Researcher: The binder covers a surface of Neisseria meningitidis ribose-5-phosphate isomerase A made up of a strand, the loop after it, and neighbouring loops and helices.

The target sequence is: MTTQDELKRIAAEKAVEFVPENEYIGIGTGSTINFFIEALGKSGKKIKGAVSTSKKSSELLAQYDIPVVSLNEVSGLAVYIDGADEVNHALQMIKGGGGAHLNEKIVASASEKFVCIADESKYVSRLGKFPLPVEVVESARSLVSRKLLAMGGQPELRIGYTTFYGNQIVDVHGLNIDQPLTMEDEINKITGVLENGIFARDAADVLILGTEEGAKVIYPCQG

The starting minibinder, 87 residues long, is: QEEERFFRFASRFSRELFGDDDDDDDERRARFPLNRMFNRTLFKGRFDRGALEEEFEEAYEEVEELLSEEKLELFEELAEEFLEHFQ

Backbone model:
Amino acid sequence: MTTQDELKRIAAEKAVEFVPENEYIGIGTGSTINFFIEALGKSGKKIKGAVSTSKKSSELLAQYDIPVVSLNEVSGLAVYIDGADEVNHALQMIKGGGGAHLNEKIVASASEKFVCIADESKYVSRLGKFPLPVEVVESARSLVSRKLLAMGGQPELRIGYTTFYGNQIVDVHGLNIDQPLTMEDEINKITGVLENGIFARDAADVLILGTEEGAKVIYPCQG
Amino acid sequence: QEEERFFRFASRFSRELFGDDDDDDDERRARFPLNRMFNRTLFKGRFDRGALEEEFEEAYEEVEELLSEEKLELFEELAEEFLEHFQ
Repeated sequence: MTTQDELKRIAAEKAVEFVPENEYIGIGTGSTINFFIEALGKSGKKIKGAVSTSKKSSELLAQYDIPVVSLNEVSGLAVYIDGADEVNHALQMIKGGGGAHLNEKIVASASEKFVCIADESKYVSRLGKFPLPVEVVESARSLVSRKLLAMGGQPELRIGYTTFYGNQIVDVHGLNIDQPLTMEDEINKITGVLENGIFARDAADVLILGTEEGAKVIYPCQG
Repeated sequence: QEEERFFRFASRFSRELFGDDDDDDDERRARFPLNRMFNRTLFKGRFDRGALEEEFEEAYEEVEELLSEEKLELFEELAEEFLEHFQ
């Protein structure tokens, strides 16, 4: 019986093959990424440095002597490696369960290629079972919530949580995300929203799924 | 003032139980039942101890399979402490 952690590790280990040598790369956050950093560090592969999306990822990279640099110190990133809360067949995603989706989308937009790593339970035919995180300016949370309600969602404030940038998150349950790119744009047009967790504009170029039969590499539109 | 006090204790509860950064998928999912309970309580405005005990019991049942034994013990400790501040 293969555990979820074992599936995450399978995907993470395969992802090392997608890291070019002597380049700057972006590194996400989460348990799947912790496995990736471990695998990268043990591989002996040499990179110029990494832009991290969290303090925890930065600390782990440092343990493996991988230089951590600021996005402001580089002109771009060759590849971004990160997980997702959900990923569909077009490799569009929901991210932000850990509250870092604004930072993650910034890093993704600076990267030439986005490689998503996930266990197979994250691969879905339709986005939206996982509640959609929406980062909001504190003073606008009620306004944004009312607009999200009018769009058919069920907004809930993430109580006790403050993002890296000092903002709040409204998690939107039950939203019908048939058209992810359209929904991403419509939510981002709401004044007071900084960023939502739909990654349809910055979708993955490659998905690596950990399965009981090993790592499976999936490209957009392969069904 | 009871609403504001509830919000402060709920915020502290969440921060102590889950921390700032949560890498475990099950713990991430466990936030939703608790957060729903807090949001529902704030909407209803019912802050008496009996109502809150029922809400915490419901939340516990939803997170029981998602949290470690250590976290379930912490949940119970935090809930008991929380309830001491409400009548």

How are its mutations judged?

Modeller: Every structure and outcome is a computed prediction, with nothing measured in a lab.

Researcher: The first step pairs Arg36Lys with Asn39Tyr in the binder's second helix. Arg36 forms a salt bridge with target Glu156, while Asn39 touches that glutamate and hydrogen-bonds to the target's Leu157 backbone. Summarise the consequence for binding.

Modeller: Predicted binding is greatly reduced, so the starting design stays. No reliable pose emerges. Tyrosine may be too bulky to replace asparagine's backbone bond, but either mutation could be responsible.

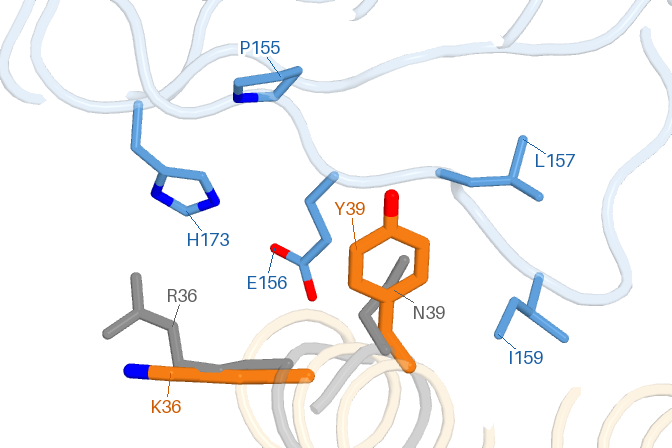
Asn39Tyr and Arg36Lys are shown with old side chains gray, new ones orange, and target residues, including Glu156 and Leu157, blue. The close-ups each come from a single predicted structure, whose polar contacts are dashed; the description keeps to bonds found in a majority of the models.

Researcher: Next come Arg28Ile, Asn35Asp and Phe38Leu in that helix. Arg28 pairs with target Asp85 and touches Gly97. Asn35 rests on target Arg158 and bonds to the Leu157 and Ile159 backbones, and Phe38 lies against target Ile159. Would this variant bind less well?

Modeller: No, it is predicted to bind far better, and becomes the running best. Ile28 meets target Gly97 and Phe130, a patch that probably suits a nonpolar side chain. Asp35 keeps the Ile159 bond and may complement positive Arg158, despite target Asp171 nearby. Leu38 still contacts Ile159. No single mutation can take the credit.

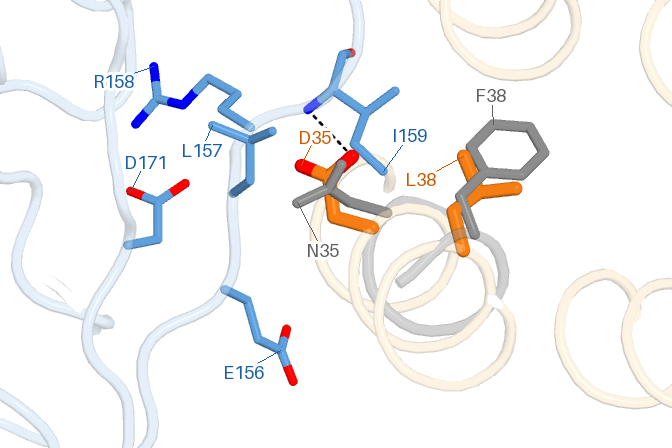
Asn35Asp and Phe38Leu appear beside target Arg158, Ile159 and Asp171.

Researcher: Binder loop residue Asp20 has no lasting target contact. What consequence does Asp20Asn have?

Modeller: Modelled binding weakens, so it is dropped. Asn20 gains packing and a hydrogen bond with target Tyr161, but binder Asp35 loses its bond to target Ile159, and binder Asn39 leaves target Glu156. Those losses may outweigh the gains.

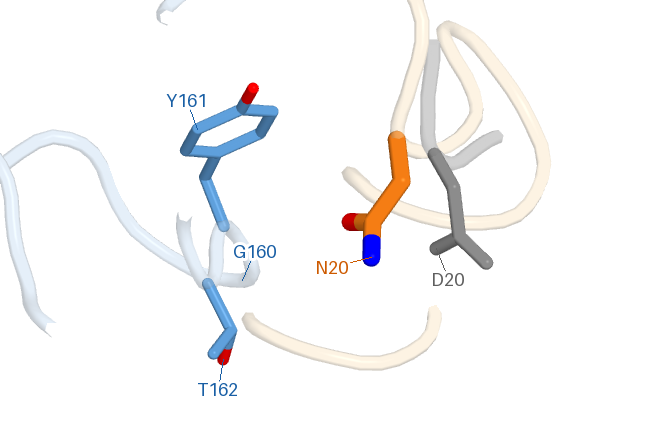
Asp20Asn is shown near target Gly160, Tyr161 and Thr162.

Researcher: In the same loop, Asp23 rests against target Gly30. Will the target be bound less tightly after Asp23His?

Modeller: No, about equally tightly in the prediction, and the running best stands. His23 lies against target Gly98 instead, perhaps trading one modest contact for another.

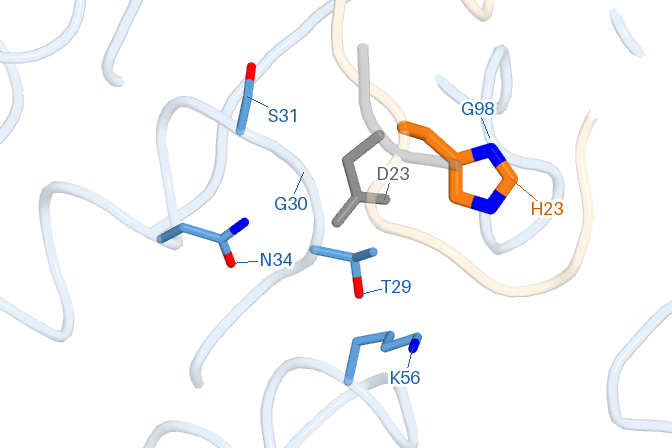
Asp23His appears among target Gly30, Ser31, Lys56 and Gly98.

Researcher: Its neighbour Asp22 only grazes target Lys56. Summarise the effect of Asp22Val.

Modeller: Predicted binding is slightly enhanced, and Val22 is carried forward. It merely brushes target Gly98, so the contacts don't explain the gain.

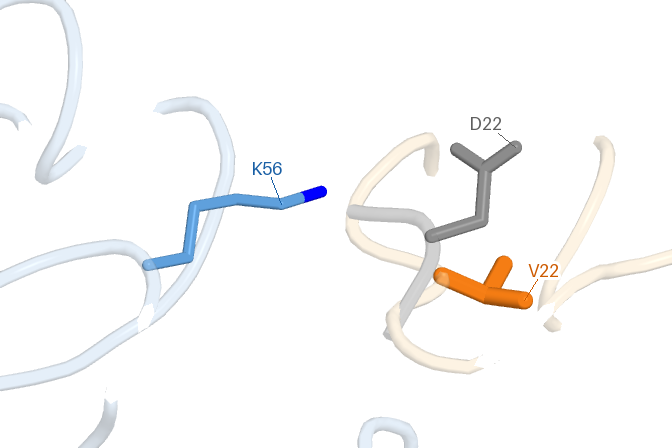
Asp22Val is shown with target Lys56.

Researcher: Asp20Asn returns on this background, where Asp20 lightly touches target Tyr161. Would it bind less well than the running best?

Modeller: No, it is expected to bind about as well, and is not kept. Asn20 contacts target Tyr161 and bonds to the Thr162 backbone, while binder Ser14 loses its bond to target Ile159. These changes may cancel.

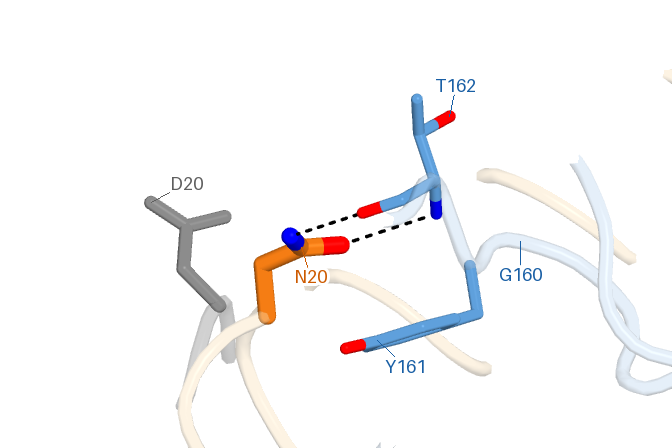
Asp20Asn is drawn alongside target Tyr161 and Thr162.

Researcher: Now Ser14Ala, Asp20Asn and Arg29Gly come together. Ser14, in the first helix, bonds to the target's Ile159 backbone, Asp20 grazes target Tyr161, and Arg29, in the second helix, leans on target Phe130. What happens to binding?

Modeller: Computed binding becomes much weaker, and all three are discarded. Asn20 repeats its previous contacts, Ala14 cannot make the side-chain bond, and Gly29 leaves the target. Binder Asp23 also loses target Gly30 and Ser31. Glycine may destabilise the helix, though its effect isn't isolated.

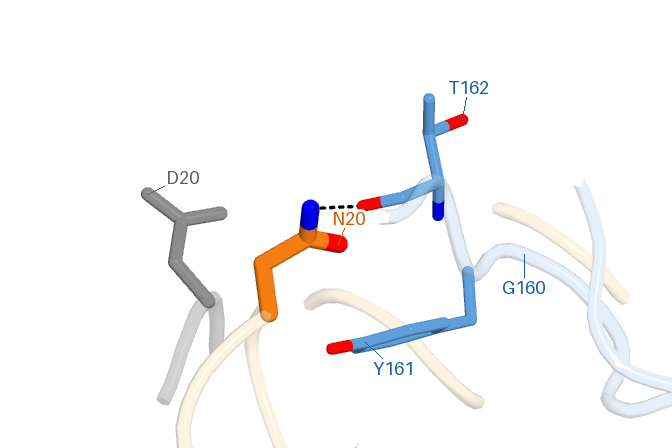
Asp20Asn is shown beside target Gly160, Tyr161 and Thr162.

Researcher: Ala10, in the binder's first helix, just reaches target Ile159. Will binding be looser after Ala10Val?

Modeller: Yes, it is predicted to be far looser, so alanine stays. Valine still hardly meets Ile159, while binder Arg31 loses its bond to that residue's backbone and binder Asn39 comes off target Glu156. The branched side chain may disturb how the helices sit.

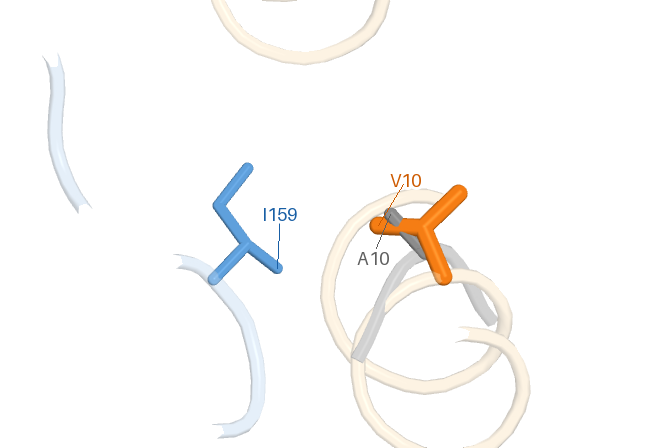
Ala10Val appears next to target Ile159.

Researcher: This step combines Asp20Asn with Phe43Arg. Asp20 brushes target Tyr161, and Phe43, in the second helix, has no persistent target contact. Summarise the consequence.

Modeller: Predicted binding is enhanced, and both join the running best. Arg43 forms a salt bridge with target Glu156, and binder Asn39 gains contact with target Ile159. Asn20 only skims Tyr161 and was neutral alone on this background, so the new charge pair is the likely cause.

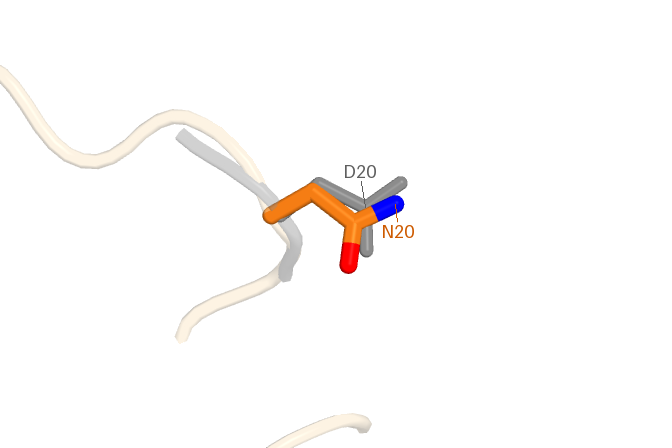
Asp20Asn is shown with no target residue close enough to draw.

Researcher: Consider Phe7Tyr, Arg29Gly and Val63Ile. Phe7, in the first helix, sits against target Leu157, Arg29 now grazes target Phe130, and Val63, in the third helix, has no regular target contact. Would this variant bind less well?

Modeller: Yes, far less well by prediction, and it is set aside. Its placement is too uncertain to read contacts from. A hydroxyl at a nonpolar contact or a glycine within a helix could each be costly.

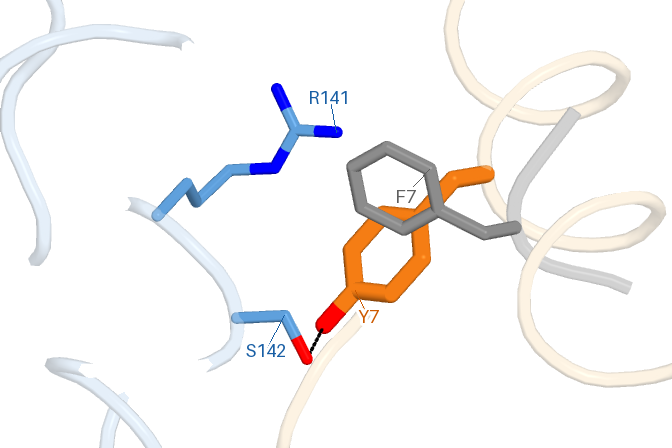
Phe7Tyr appears near target Arg141 and Ser142, with the old binder laid onto the new pose.

Researcher: Asp25Tyr, Arg31Tyr and Arg36Lys all alter the second helix. Asp25 bonds to target Gln4 and forms salt bridges with Lys8 and Lys122. Arg31 contacts target Arg158 and the Ile159 backbone, and Arg36 brushes target Glu156. What is the consequence?

Modeller: Modelled binding becomes much weaker, so none is kept. Tyr31 preserves arginine's contacts and Lys36 engages Glu156. Tyr25 lies against target Lys122 and Phe130 without the salt bridges, and binder Asp23 loses its bonds to target Ser31 and Asn34. Losing that polar network plausibly matters most.

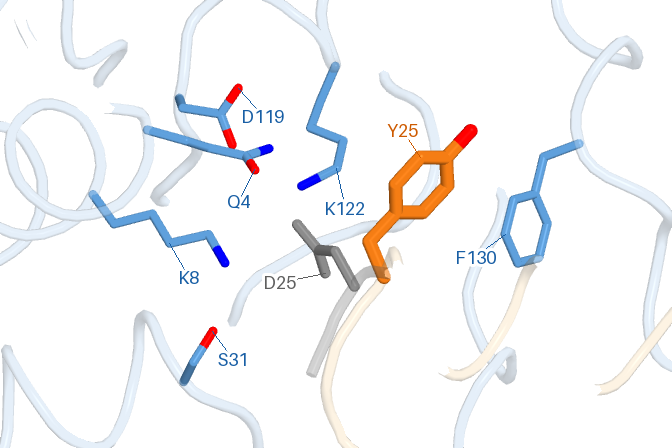
Asp25Tyr is shown among target Gln4, Lys8, Lys122 and Phe130.

Researcher: Next are Asp21Glu, Leu38Phe and His85Leu. Leu38 contacts target Ile159, while Asp21 in the loop and His85 in the fourth helix have no stable target partner. Will the target be bound less tightly?

Modeller: No, predicted affinity is about equal, and the running best stays. Glu21 skims target Ser54 to Lys56, Leu85 gains no partner, and Phe38 covers Ile159. Position 38 seems to accept either hydrophobic residue.

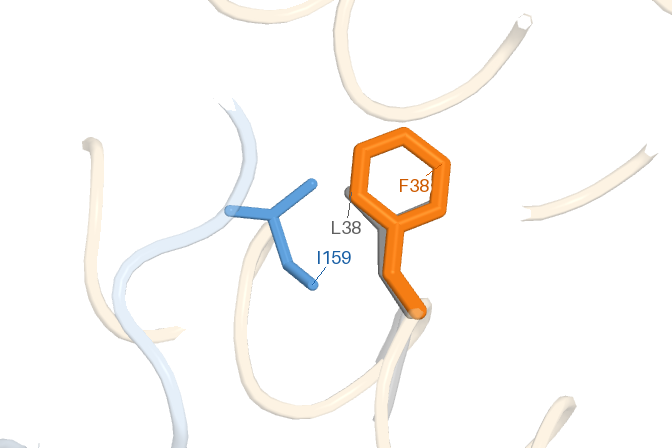
Leu38Phe is drawn with target Ile159.

Researcher: Arg15, in the binder's first helix, rests on target Gly160. Summarise the effect of Arg15Asn.

Modeller: Computed binding is essentially unaltered, so Arg15 remains. Asn15 bonds to the Gly160 backbone, possibly offsetting losses elsewhere, including binder Ser14's bond to target Ile159 and binder Asp23's salt bridge with target Lys56.

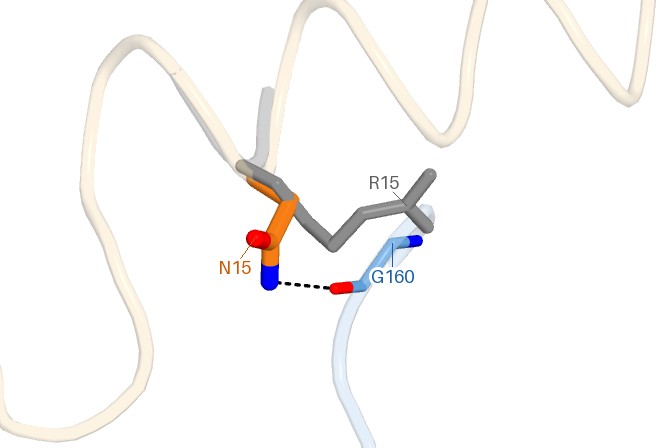
Arg15Asn appears beside target Gly160.

Researcher: Take Asp23Tyr, Asp35Arg and Arg36Tyr. Asp23 now engages target Gly30, Ser31, Asn34 and Lys56. Asp35 meets target Arg158 and the Ile159 backbone, and Arg36 grazes target Glu156. Would this variant bind less well?

Modeller: Yes, it is predicted to bind far less well, and is dropped. There is no dependable pose to inspect. Arg35 might repel target Arg158, or the tyrosines might crowd the interface.

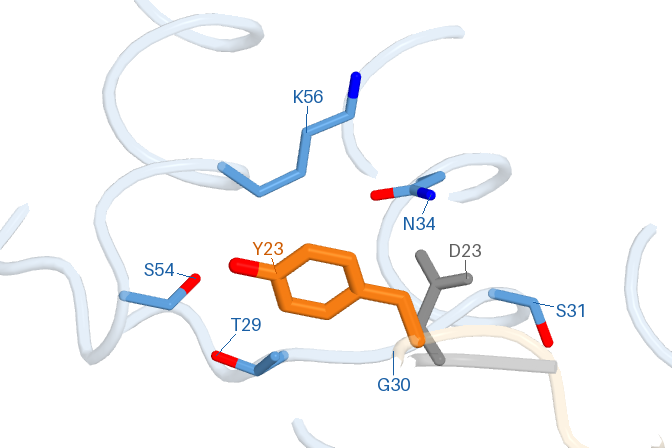
Asp23Tyr is shown near target Gly30, Ser31, Asn34 and Lys56.

Researcher: Which design is best overall?

Modeller: The one carrying Asp20Asn, Asp22Val, Arg28Ile, Asn35Asp, Phe38Leu and Phe43Arg. It has a confidently modelled interface and is predicted to bind far better than the start.

Its sequence is: QEEERFFRFASRFSRELFGNDVDDDDEIRARFPLDRMLNRTLRKGRFDRGALEEEFEEAYEEVEELLSEEKLELFEELAEEFLEHFQ

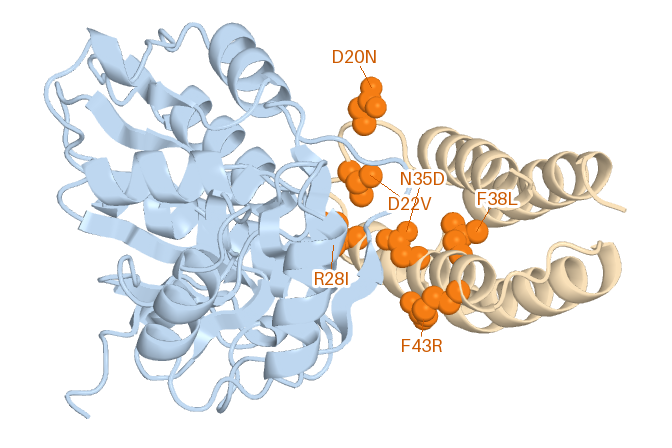
The final complex shows the target in pale blue and the binder in pale orange, with side chains that differ from the start as orange spheres.

Researcher: What does this target want from a binder?

Modeller: The predictions favor covering target Glu156 to Gly160 with hydrophobic side chains at binder positions 7 and 38, backbone hydrogen bonds from Ser14, Arg31, Asp35 and Asn39, and a positive charge at 43. Binder Ile28 and Phe32 supply nonpolar packing around target Phe130. Acidic binder residues at 23 and 25 meet the target's lysines, although 23 also tolerates histidine.

They also favor keeping binder position 10 small. Combinations that put glycine at 29, replace Arg36, or put tyrosine at interface positions fare poorly, though those mutations are never isolated. Added contacts around binder positions 15 and 20 bring no predicted gain when bonds to the target's Ile159 backbone are lost in exchange.